Target, trigger factor from Pseudomonadota (possibly a single domain): MNAQHPVPPARKLADFEGHWSLTRDIVHENGPPAFFEGEAHWTPQGDNLAYLEAGLLTVKGLAPIQGERRYLWGPDLTVYFEDGRVFHHVPARGGPVSHWCDPDQYDGRYDFTHWPSFEVEWQVSGPRKAYRMTSTYRRV

Starting nanobody: QVQLVESGGGLVQAGGSLRLSCAASGSTISRHNVGWYRQAPGKQRELVAAIFLSGRIIYADSVKGRFTLSRDNAKNTVYLQMNSLKPEDTAVYYCNVIIRRNYWGQGTQVTVSS

Modelled complex:
Amino acid sequence: MNAQHPVPPARKLADFEGHWSLTRDIVHENGPPAFFEGEAHWTPQGDNLAYLEAGLLTVKGLAPIQGERRYLWGPDLTVYFEDGRVFHHVPARGGPVSHWCDPDQYDGRYDFTHWPSFEVEWQVSGPRKAYRMTSTYRRV
Amino acid sequence: QVQLVESGGGLVQAGGSLRLSCAASGSTISRHNVGWYRQAPGKQRELVAAIFLSGRIIYADSVKGRFTLSRDNAKNTVYLQMNSLKPEDTAVYYCNVIIRRNYWGQGTQVTVSS
Repeated sequence: MNAQHPVPPARKLADFEGHWSLTRDIVHENGPPAFFEGEAHWTPQGDNLAYLEAGLLTVKGLAPIQGERRYLWGPDLTVYFEDGRVFHHVPARGGPVSHWCDPDQYDGRYDFTHWPSFEVEWQVSGPRKAYRMTSTYRRV
Repeated sequence: QVQLVESGGGLVQAGGSLRLSCAASGSTISRHNVGWYRQAPGKQRELVAAIFLSGRIIYADSVKGRFTLSRDNAKNTVYLQMNSLKPEDTAVYYCNVIIRRNYWGQGTQVTVSS
């Protein structure tokens, strides 16, 4: 492997375990931008990691809104909603992902090139919503 | 697990000032996003101000310009400086880590008389 052009290491589930700071920039097609700041935790749950994020969403001119999200991450980097449905499969070296949630298309990308910091982008497109989210995770 | 203790409340006349303290033990305060909340009788608890790991600070519109939040990592404490107090600021004030909202201390009573 050439050090000037390294192939990114494959991430494994254990790489995510622990406490991370989280920021998320949200750009709406037809609305004001929003900013989320919070924390994310991946915590052992059997062979999986339970994902919890929580923080505050701010939009200029509006009161801050508490938000949280929960997922389950499996050893093969499959991400599940709480009800067990598959959300997406995280590419171990980063790269594109997608998820269809009728009527909305979710097109995403994981970027592990600055590990242990990483970035996840989602472009959400549907008849009633269109926005881009860029989430940045950093170890605490 | 982090323990947070509020102090600094009291009775003050309208237009006065108070400084509330949120002292942490069991963990370092700078490892957590911390919020100050308040609850007036018969009302829901509401966010007043928050300080994030990044150092970014946000305020509720009702206190913007009057309240100042700061963090002193050496003392493991977050402060809420409250100036130009109004009777509608009367409430029990709580600090808490934002990611876990099931942990509430006793709070500290702030009473603003007219």

The site lies mostly on target β-strands, where hydrophobic F35, L52, A54 and L56 accompany acidic E37, E39 and E68 and polar H19, S21, H41 and Q66. Target loops contribute P64 and V140. Numbering is sequential along each chain, not by an antibody scheme. All structures and binding effects described here are computational predictions, not measurements. Each round substitutes nanobody residues in the parent, the best design so far.

## Round 1: N33S, R101Y

The predicted outcome of N33S with R101Y is a gain of affinity. In CDR1, S33 keeps its hydrogen bonds to target E39 but loses the one to the G38 backbone. In CDR3, Y101 gives up a hydrogen bond to target Q66, packs against Q66 and E68, and bonds to E68. That wider reach may help, although neither substitution is isolated. Both carry forward.

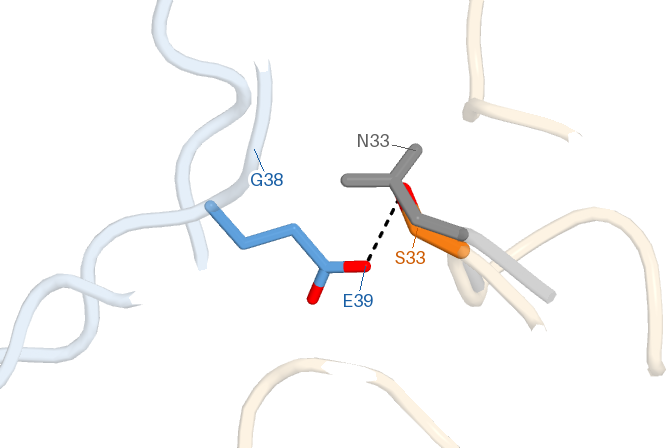
N33S beside target G38 and E39, with the old side chain gray, the new one orange and target residues blue. Throughout, dashed lines are the polar contacts of just the one model drawn; the text counts only contacts that most of the models share.

## Round 2: R31K, Y101G

The R31K/Y101G variant is expected to bind less tightly than the parent. R31 rests on target V140, whereas K31 only grazes H19. Glycine at 101 forfeits the packing and hydrogen bond with target E68 and scarcely reaches Q66. Both edges of the interface thin out, which probably explains the loss.

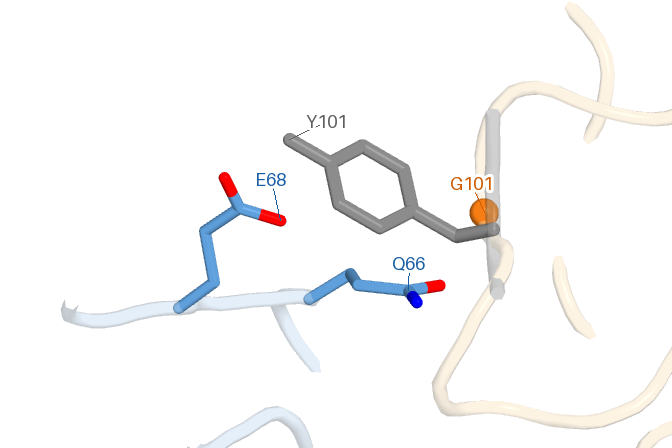
Y101G with target Q66 and E68.

## Round 3: A50F, F52N

The computed binding call for A50F with F52N is a large loss. The variant has no reliable pose, so its contacts cannot be read. In the parent's CDR2, F52 lies against target E37 and L56, while A50 just brushes L56. Removing one ring may sacrifice packing, and adding the other may crowd the interface.

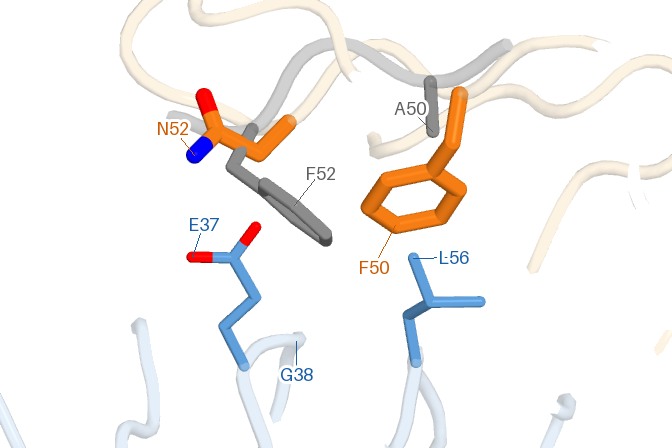
F52N and A50F with target E37, G38 and L56.

## Round 4: I99F, Y101P

For I99F with Y101P, modelled binding is much weaker than the parent's. F99 meets the same target residues as isoleucine: E39, H41, L52, E53 and A54. P101 loses target E68, and nanobody Y37 loses its hydrogen bond to Q66. Proline's constrained backbone or phenylalanine's bulk may displace CDR3.

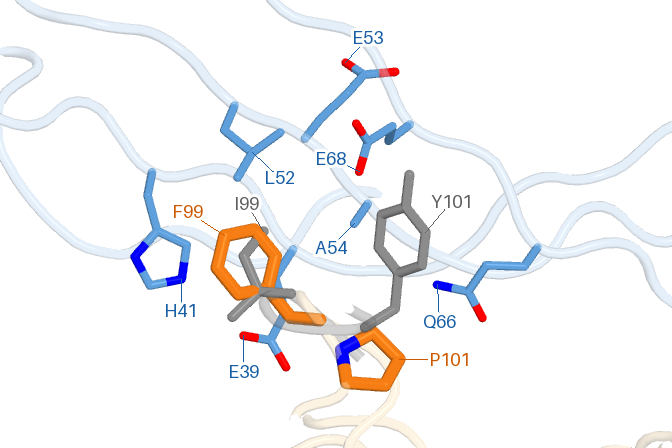
I99F and Y101P with target E39, H41, L52, A54, Q66 and E68.

## Round 5: A50G, Y101F

The predicted outcome of A50G with Y101F is a large loss of affinity. Neither new residue holds a stable target contact. Phenylalanine lacks the hydroxyl with which tyrosine can bond to target E68, and glycine may loosen the nanobody strand facing L56.

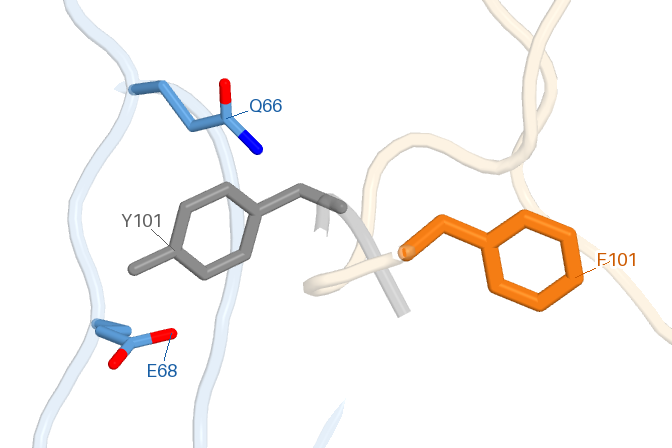
Y101F with target Q66 and E68.

## Round 6: S54N, Y59S

The S54N/Y59S variant is expected to bind far less tightly than the parent. N54 preserves the hydrogen bond from CDR2 to target E37, and position 59 has no persistent target contact before or after. The contacts do not explain this result.

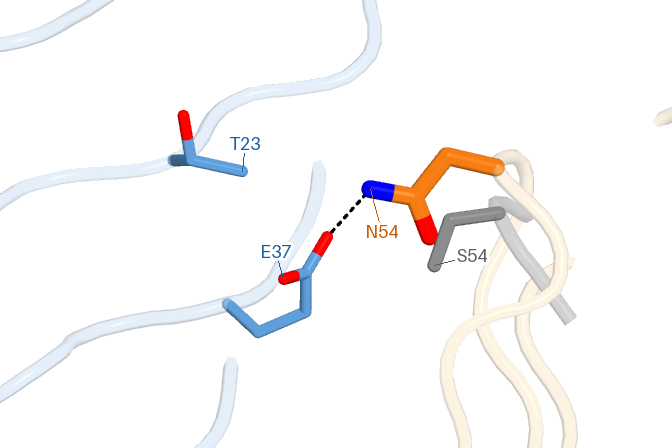
S54N with target T23 and E37.

## Round 7: F52K, I98Q

The computed call for F52K with I98Q is a large loss of binding. No dependable pose emerges. In the parent, I98 covers target G55 and L56, and its backbone bonds to Q66. F52 also touches L56, so two polar replacements plausibly leave that leucine without suitable partners.

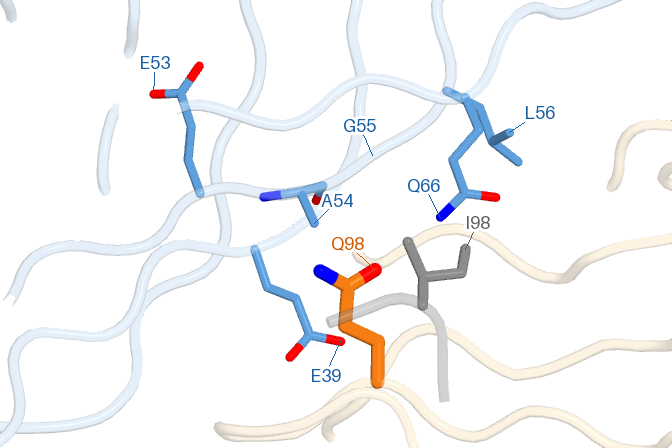
I98Q, laid onto the parent's pose, with target A54, G55, L56 and Q66.

## Round 8: F52L, I99G

For F52L with I99G, modelled binding is far weaker than the parent's. Nanobody L52 retains the contacts with target E37 and L56. G99, however, leaves target E39, H41 and E53 and only skims L52 and A54. The vacated patch is the likelier cause, though the pairing prevents certainty.

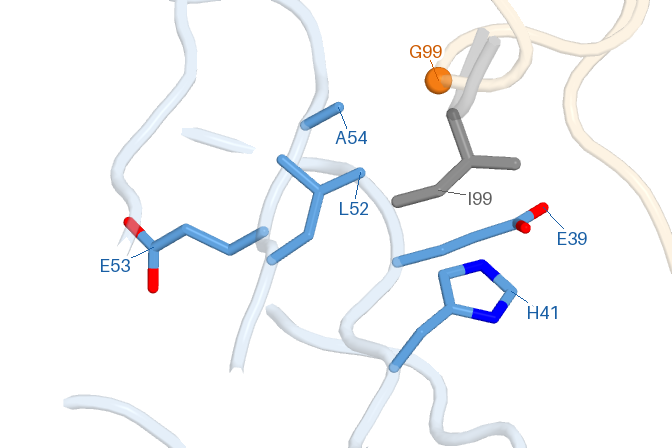
I99G with target E39, H41, L52, E53 and A54.

## Round 9: F52G, R56Y

The predicted outcome of F52G with R56Y is a large loss of affinity. The pose is again uncertain. The parent's R56 packs against target F35 and forms a salt bridge with E37, which neutral tyrosine cannot reproduce. Glycine simultaneously removes the neighbouring ring, probably leaving target E37 poorly engaged.

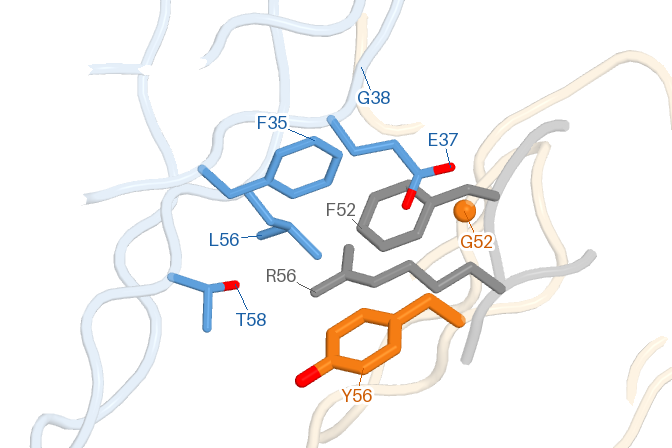
R56Y and F52G with target F35, E37 and L56.

## Round 10: L53H, Y101F

The L53H/Y101F variant is expected to bind less tightly than the parent. In CDR2, H53 keeps target S21 but exchanges E39 for V140. Unlike in round 5, F101 packs against target A54, Q66 and E68, yet it still makes no hydrogen bond. That absence may contribute in both rounds.

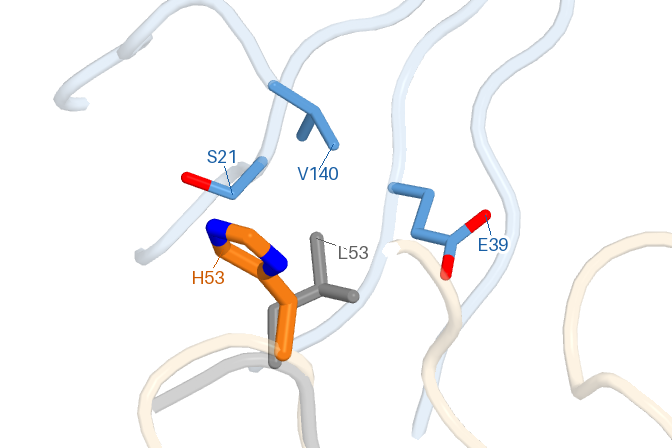
L53H with target S21, E39 and V140.

## Round 11: L53V, I99L

The computed binding call for L53V with I99L is a gain. V53 trades target S21 for V140 while keeping E39, and nanobody R31 gains a hydrogen bond to the V140 backbone. L99 still covers target E39, H41, L52 and A54. These conservative substitutions may refine the fit while preserving hydrophobic packing. Both enter the parent.

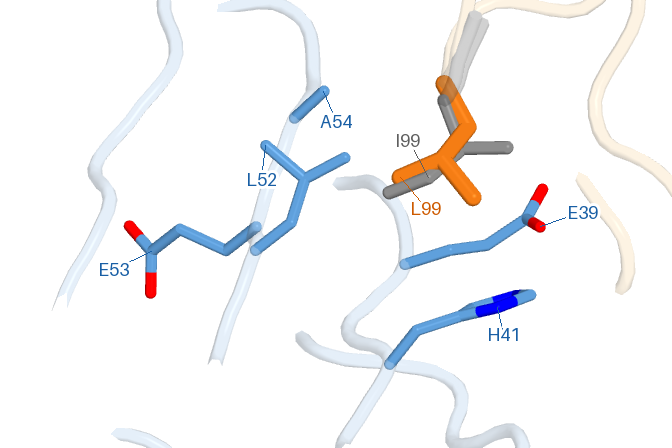
I99L with target E39, H41, L52, E53 and A54.

## Round 12: F52R, L99R

For F52R with L99R, modelled binding is much weaker than the parent's. The complex cannot be placed with confidence. Arginine might seem suited to target E37 and E39, but the replaced residues also cover target L56, L52 and A54, where burying charge is probably costly.

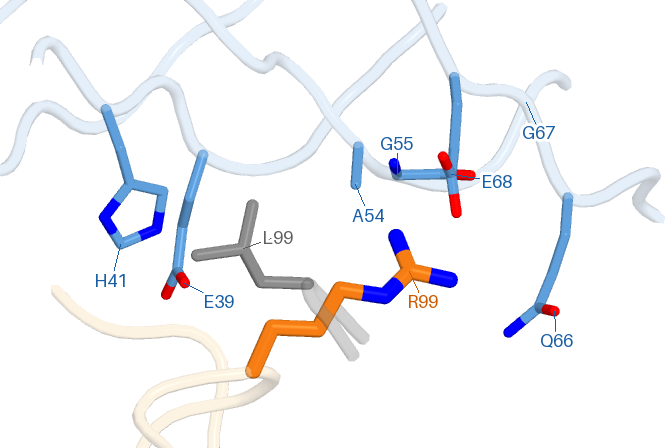
L99R with target E39, H41, A54 and Q66.

## Round 13: I58W, Y101H

The predicted outcome of I58W with Y101H is a large loss of affinity. In CDR2, W58 adds target T58 to its contacts with L56 and P64, but framework L47 loses P64 and R31 loses target V140. H101 hardly reaches target Q66, the only residue Y101 packs against in this parent. The bulky indole may shift the whole nanobody.

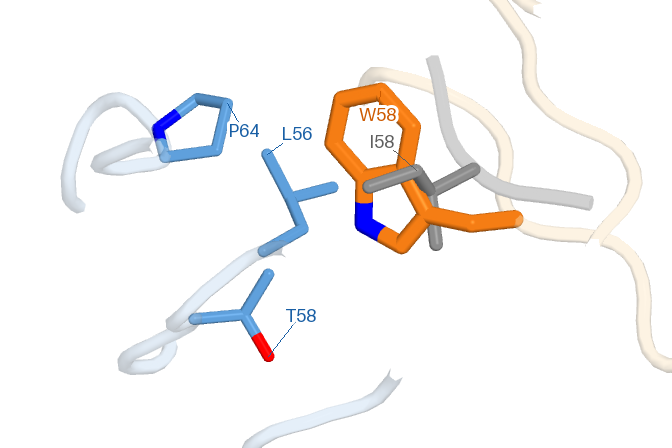
I58W with target L56, T58 and P64.

## Round 14: S54Y, I58V

The S54Y/I58V variant is expected to bind far less tightly than the parent. Y54 abandons the hydrogen bond to target E37, packing instead against S21 and R138 and bonding to the R139 backbone. The shorter V58 loses target P64 and only grazes L56 and T58. The new contacts apparently fail to compensate.

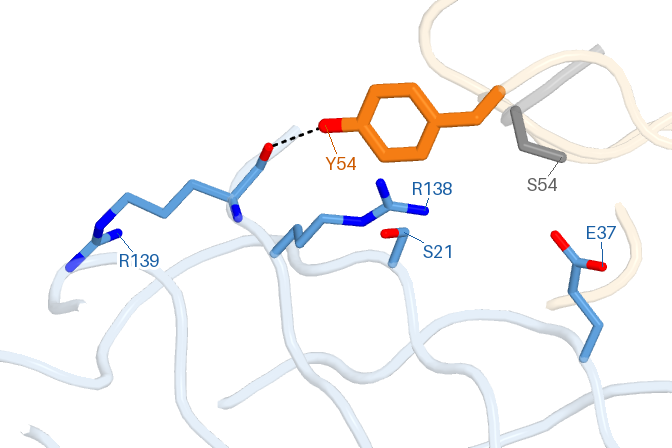
S54Y with target S21, E37, R138 and R139.

## Round 15: I98G, Y101R

The computed binding call for I98G with Y101R is a gain. G98 makes little contact, but L99 takes over the packing against target G55 and L56 and the backbone bond to Q66. R101 packs against target Q66 and E68, bonding to E68 through its backbone, while nanobody H32 gains target H19 and a hydrogen bond to E39. Glycine's flexibility may let CDR3 settle differently, although its contribution is not isolated. Both substitutions are kept.

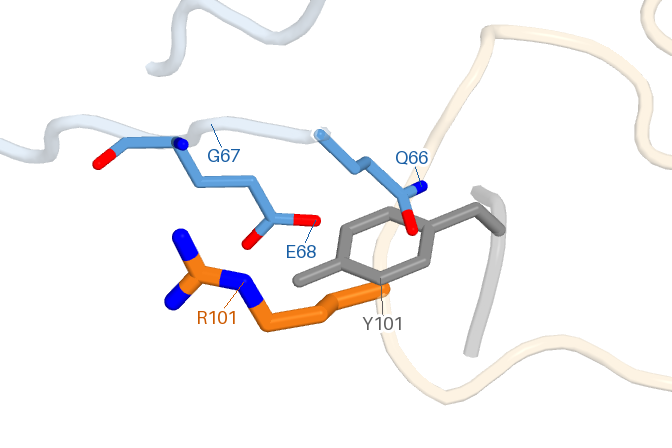
Y101R with target Q66, G67 and E68.

## Round 16: H32Y, V53L

For H32Y with V53L, modelled binding is weaker than the parent's. Y32 touches target H41 but surrenders the contacts with H19 and E39, including the hydrogen bond. L53 meets the same target residues as valine here (S21, E39 and V140), which makes position 32 the more likely cause.

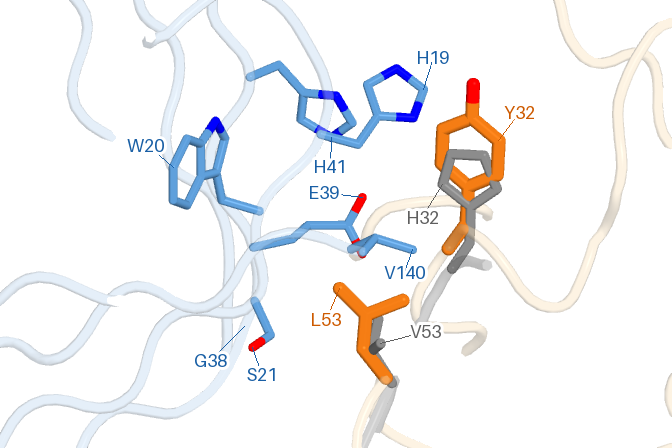
V53L and H32Y with target H19, S21, E39, H41 and V140.

## Final design

The best design comes from round 15: QVQLVESGGGLVQAGGSLRLSCAASGSTISRHSVGWYRQAPGKQRELVAAIFVSGRIIYADSVKGRFTLSRDNAKNTVYLQMNSLKPEDTAVYYCNVGLRRNYWGQGTQVTVSS

It carries N33S, L53V, I98G and I99L, with position 101 back to arginine. Its interface is confidently modelled, and it is predicted to bind much more tightly than the starting nanobody.

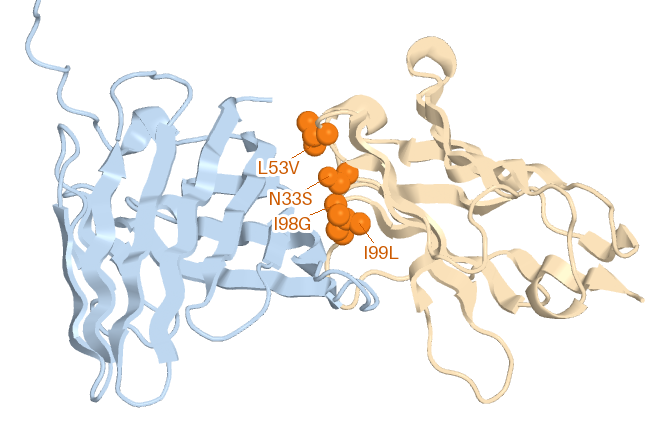
The final complex, with the target pale blue, the nanobody pale orange and side chains differing from the start as orange spheres.

The predictions favor hydrophobic cover over target G55, L56 and P64, supplied by nanobody L47, F52 and L99. Around it, they favor polar partners for the target's glutamates: H32 and S33 for E39, and small S54 and positively charged R56 for E37. Nanobody R31 and compact V53 engage target V140. CDR3 appears to suit a flexible G98, with backbone hydrogen bonds from positions 99–101 to target Q66 and E68, and a long side chain at 101.

Because substitutions come in pairs, individual preferences remain inferences. The predictions disfavor replacing F52, especially with polar residues or glycine, and putting charge or glycine at 99. They also disfavor bulky rings at 32, 50, 54 and 58, and glycine or proline at 101.